# Nanobody variants against Halobacteria CTP synthetase

The target was CTP synthetase from Halobacteria.

Target sequence: MSEVIVAGGDPEEIGAALEAQGGTVRYAEGTANRSALEAAGIERADALVVTDAGLATSVTVALERNPDLRTVIYARESAPEFVRGQADHIVDPELLGPDTLAEELLR

Starting nanobody, numbered sequentially along the chain: QLQLVESGGGLVQAGGSMRLSCAASGFNNIIVSGWHRQAPGKQRELVAKIKDDTTYLDDSVKGRFTISRDNTKNTVYLQMNSLKVEDTAVYYCAALDKAGSLWKNYWGQGTQVTVSS

All structures and binding outcomes here were computed, and none were measured.

1. After W103R/K104H, the binder likely bound far more loosely than the starting design, which remained the template (the best design so far). In the binder's CDR3, W103 had rested against target E104, while K104 had only grazed target D88. The variant could not be placed on the target with confidence. Losing the broad aromatic ring may have mattered, but the two substitutions were not tested apart.

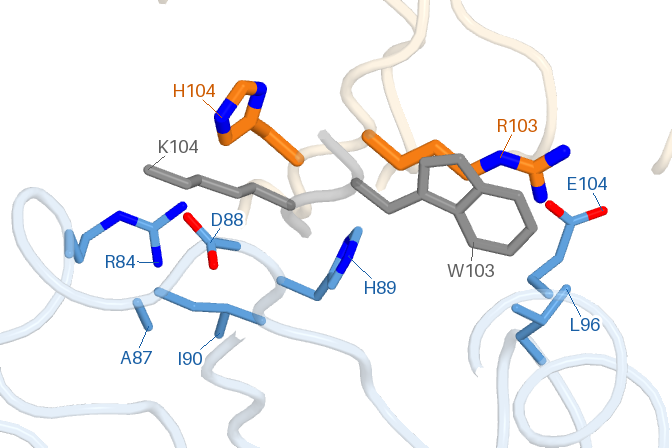
W103R/K104H laid onto the template's pose, with old side chains in gray, new ones in orange and target residues, including D88 and E104, in blue. These views use one predicted model apiece and draw its polar contacts as dashes; the discussion ignores those that don't recur across predictions.

2. L96F likely made the nanobody a tighter binder than the template and was carried forward. Like the leucine before it, this CDR3 phenylalanine lay against target V91 and L96, and its larger ring may have covered that hydrophobic patch more fully. Elsewhere, binder K98 gained contact with target E104, and binder W103 with target R70.

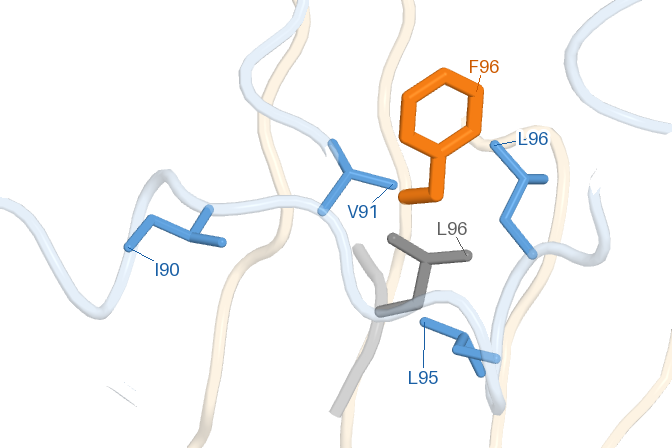
L96F beside target I90, V91, L95 and L96.

3. Under F96I/K98R, predicted affinity moved upward, and this design became the template. Binder I96 kept the contacts with target V91 and L96 and added target L95. Binder R98 formed a salt bridge with target E104, as the lysine had, though close to the positive charge of target R107. Binder K51 also paired with target E104 and binder Y92 met target R84, while binder H36 lost its hydrogen bond to target D92. Broader hydrophobic contact and the extra charge pair may both have helped, but neither substitution could be credited alone.

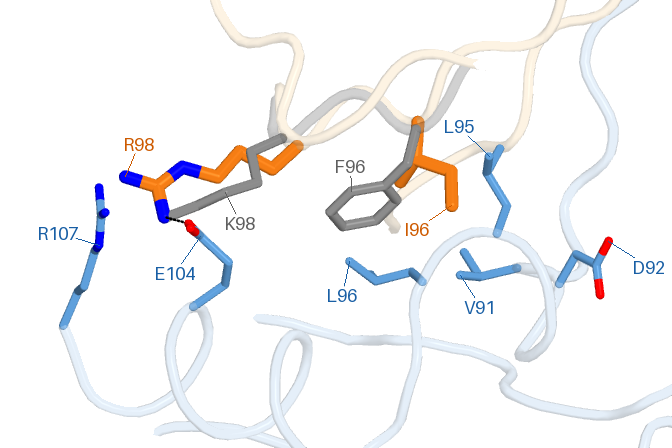
F96I/K98R with target V91, L95, L96, E104 and R107.

4. Carrying V32I/A94Y/W103I/N105M, the nanobody was predicted to be a much weaker binder than the template. Binder W103 had lain against target V72, L101, E104 and L105. Isoleucine reached only V72 of these, though the backbone hydrogen bond with target T71 survived. Binder M105 lacked the asparagine's hydrogen bond to the backbone of target D92, and I32 in CDR1 lost touch with target L95. Binder Y94 bonded to the backbone of that leucine, but binder K49 no longer did. Any of these losses could have contributed.

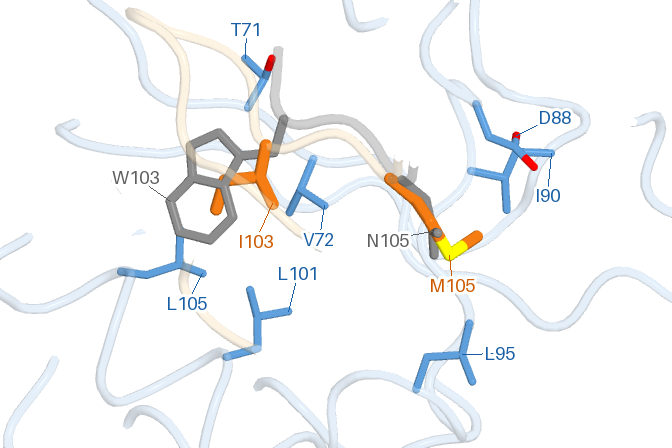
W103I/N105M with target T71, V72, D88, L95, L101 and L105.

5. After R98K/W103L, the binder likely bound far more loosely, so the template stood. Binder K98 kept the salt bridge with target E104, but binder K51 lost its own. Binder L103 merely brushed target V91, L96, L101 and E104, without the tryptophan's extensive packing or its backbone bond to target T71. In this pose, leucine seemed too small to replace the indole ring.

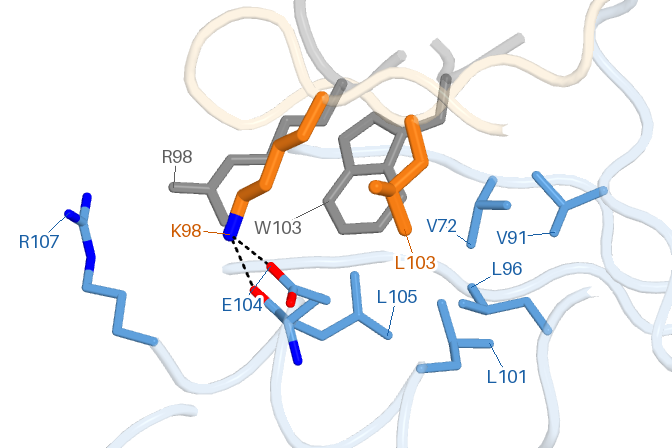
R98K/W103L with target V72, L101, E104, L105 and R107.

6. R98K/L102R/W103L/N105T likely made the nanobody a tighter binder, and all four substitutions entered the template. The pose shifted. Binder L102 had touched target T71, I73 and H89, whereas R102 formed a salt bridge with target D88. Binder positions 103 and 105 traded their backbone bonds with target T71 and D88 for backbone pairing with target I90, in a strand. Binder L103 also lay against target V91 and E104, binder T105 hydrogen-bonded to the backbone of target I90 and D92, and binder K98 stayed paired with target E104. Since R98K/W103L alone had fared poorly in design 5, L102R and N105T as a pair made the difference, perhaps by favoring a pose that suited the leucine.

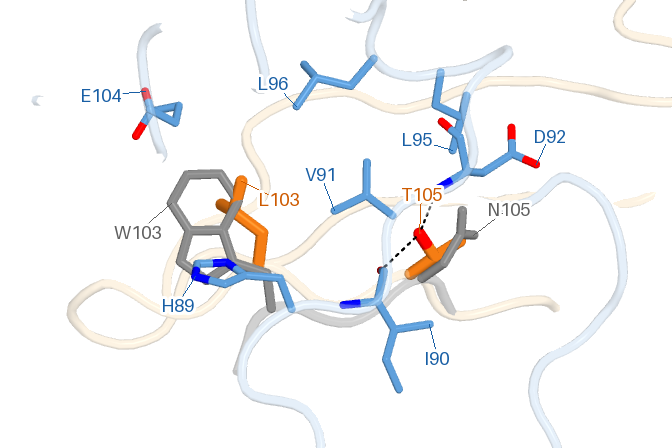
W103L/N105T, with the earlier binder laid onto the variant's pose, beside target H89, I90, V91, D92 and E104.

7. Under G34R/K98Y/K104R/T105V, predicted affinity fell sharply, and design 6 remained the template. No reliable pose emerged, so only the old contacts offered clues. Tyrosine could not replace the charge that binder K98 had presented to target E104, and valine lacked the hydroxyl with which binder T105 had bonded to the target backbone. G34R also put a long, charged side chain where glycine had sat close to target L95.

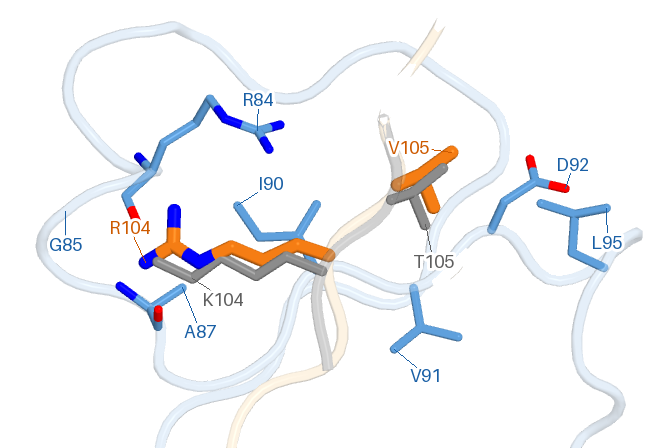
K104R/T105V laid onto the template's pose near target R84, I90 and D92.

8. Carrying A94K/I96Y/S101Y/Y106D, the design was expected to be a far weaker binder than the template. Binder I96 had packed against target L95, while binder A94, S101 and Y106 had only skimmed target L95, H89 and R84, respectively. The variant's position on the target was uncertain. A charge and a bulky polar ring near target L95 may have suited that hydrophobic spot poorly.

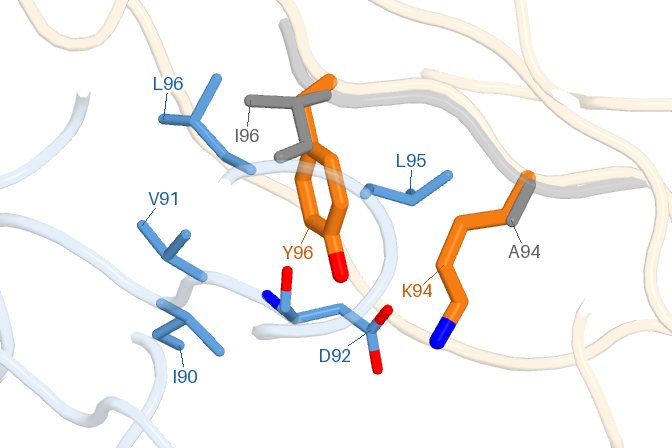
A94K/I96Y laid onto the template's pose near target V91, L95 and L96.

9. After L57Y/I96L, the binder likely bound as before, and neither substitution was kept. Position 57 in CDR2 made no lasting target contact as either residue. At binder position 96, leucine touched target L96 where isoleucine had touched target L95, which suggested that either aliphatic side chain could serve this patch.

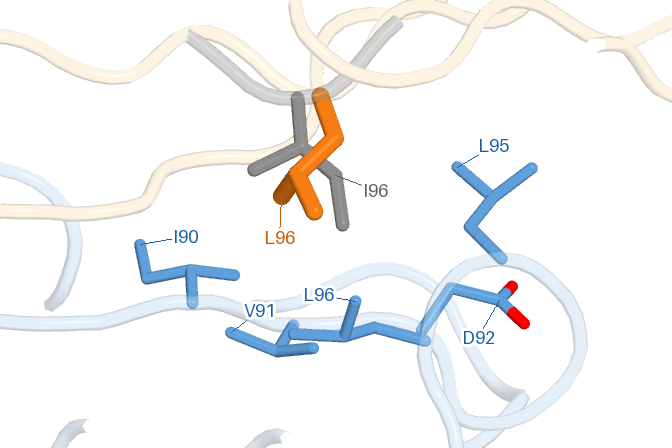
I96L beside target V91, L95 and L96.

10. S101L likely made the nanobody a much looser binder than the template. Binder S101 had made only slight contact with target H89, whereas the leucine lay against target R70 and bonded to it through its backbone. Meanwhile, binder R102 lost its salt bridge with target D88, and binder L103 lost its backbone bond to target H89. The new contact appeared to draw CDR3 away from more useful ones.

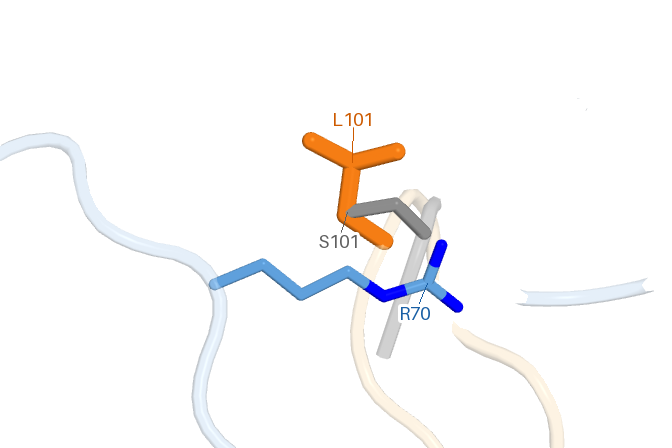
S101L, with the earlier binder laid onto the variant's pose, beside target R70.

11. Under A95V, predicted affinity did not move appreciably, and the template was retained. Alanine and valine at this CDR3 position both only grazed target L95, so the added bulk apparently found little to cover. A new hydrogen bond from binder R44 to target S78 brought no evident benefit.

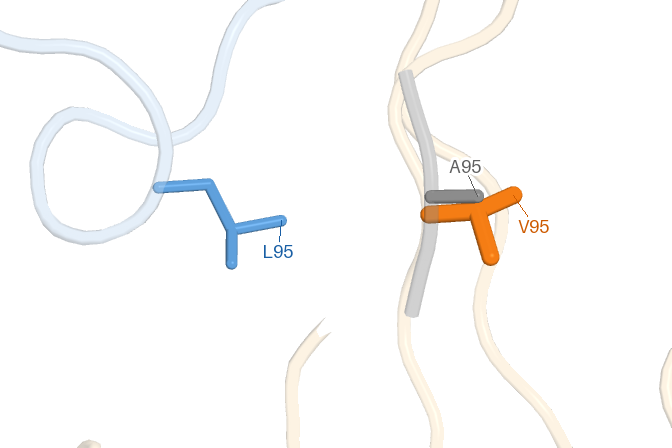
A95V beside target L95.

12. Carrying V32I/K104L, the nanobody was predicted to bind about as well as the template, which stayed in place. Binder I32 touched target L95 just as valine had. Binder L104 exchanged the lysine's hydrogen bond to the backbone of target R84 for packing against target I90. Binder R102 lost its salt bridge with target D88 but bonded to the backbone of target R84, and binder H36 gained a bond to target D92. The gains and losses may have cancelled.

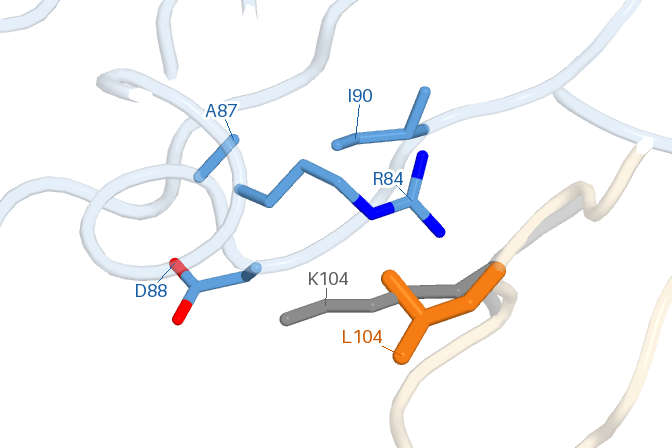
K104L with target R84, A87, D88 and I90.

13. After K49N/K51V/K98Q/R102K, the binder likely bound far more loosely than the template. In CDR2, K49 had hydrogen-bonded to the backbone of target E94 and L95, and K51 had touched target L96. Binder K98 and R102 had paired with target E104 and D88. No dependable pose was obtained, but removing three positive charges opposite an acidic surface, along with the long reach of binder K49, was a plausible cause.

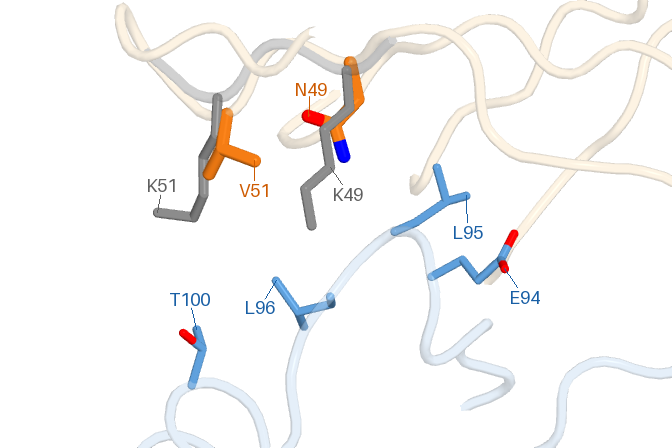
K49N/K51V with target E94, L95, L96 and T100.

14. T105L likely made the nanobody a far looser binder than the template. Binder L105 kept the backbone pairing with target I90 and packed against it, but could not reproduce the threonine's side-chain hydrogen bonds to the backbone of target I90 and D92. The bonds from binder positions 104 and 105 to target R84 also disappeared. This single substitution suggested that the exposed target backbone was better served by a small polar partner than by hydrophobic bulk.

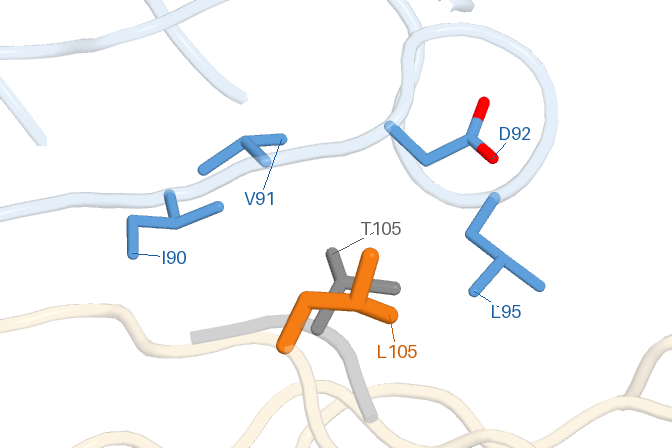
T105L beside target I90, V91, D92 and L95.

15. Under I96W, predicted affinity dropped far below the template's. Binder I96 had rested on target L95, and the tryptophan variant had no trustworthy placement. Phenylalanine had been favorable here in design 2, so an aromatic ring as such was unlikely to be the problem. Tryptophan may simply have been too large, at least in the pose adopted since design 6.

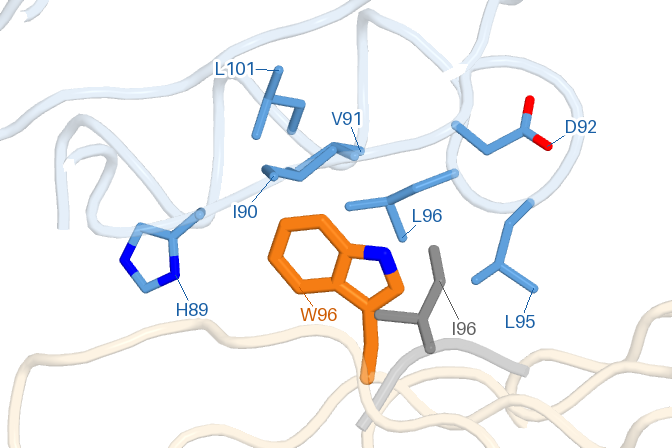
I96W among target I90, V91, L95, L96 and L101.

16. Carrying S33T/I96E/L103I/Y106R, the design was predicted to be a much weaker binder than the template. Binder E96 bonded to the backbone of target D92 but placed a carboxylate among target V91, L95 and L96, where shedding its water was probably costly. Binder I103 preserved the leucine's contacts, T33 remained marginal, and R106 had no stable partner. Hydrogen bonds from binder H36 to target E94 and from binder T105 to target R84 were lost. I96E was the likeliest cause, though it was not tested alone.

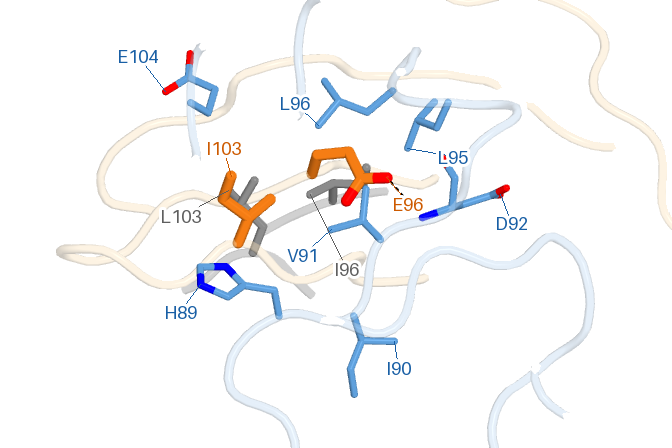
I96E/L103I with target I90, V91, D92, L95, L96 and E104.

Design 6 was the best overall and was predicted to bind far more tightly than the starting nanobody, with a confidently modelled interface. It differed from the start by L96I/L102R/W103L/N105T, position 98 having returned to lysine.

Final sequence: QLQLVESGGGLVQAGGSMRLSCAASGFNNIIVSGWHRQAPGKQRELVAKIKDDTTYLDDSVKGRFTISRDNTKNTVYLQMNSLKVEDTAVYYCAAIDKAGSRLKTYWGQGTQVTVSS

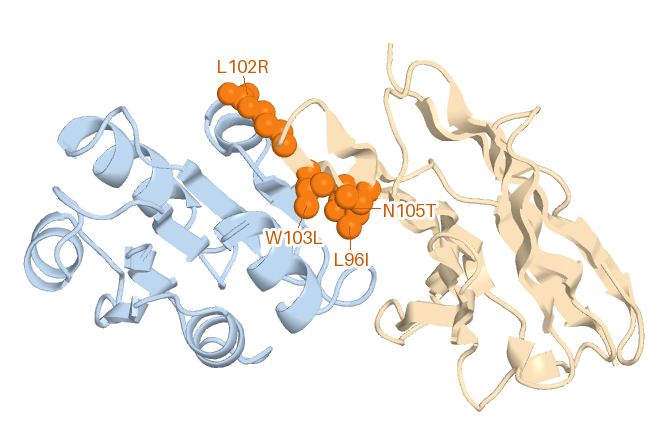
The whole final complex, with the target in pale blue, the binder in pale orange and the side chains that differ from the start as orange spheres.

Against this target, the predictions favored a CDR3 whose backbone paired with target I90 through binder positions 103 and 105. Threonine at 105 added hydrogen bonds to the target backbone, and leucine at 103 covered target V91, though it was favored only alongside binder R102 and T105. They also favored hydrophobic cover for target L95 and L96, supplied by a medium-sized side chain such as isoleucine or leucine at binder position 96, together with binder V32, H36, K49 and K51. Around this patch, binder H36 and K49 provided hydrogen bonds, and positive side chains at binder positions 98 and 102 met target E104 and D88, although the latter salt bridge could be traded for other contacts.

The predictions disfavored tryptophan at binder position 96 and leucine in place of the small polar residues at 101 and 105. On the less direct evidence of combined substitutions, they also argued against adding charges beside target L95 and against stripping the binder's lysines from positions 49, 51 and 98.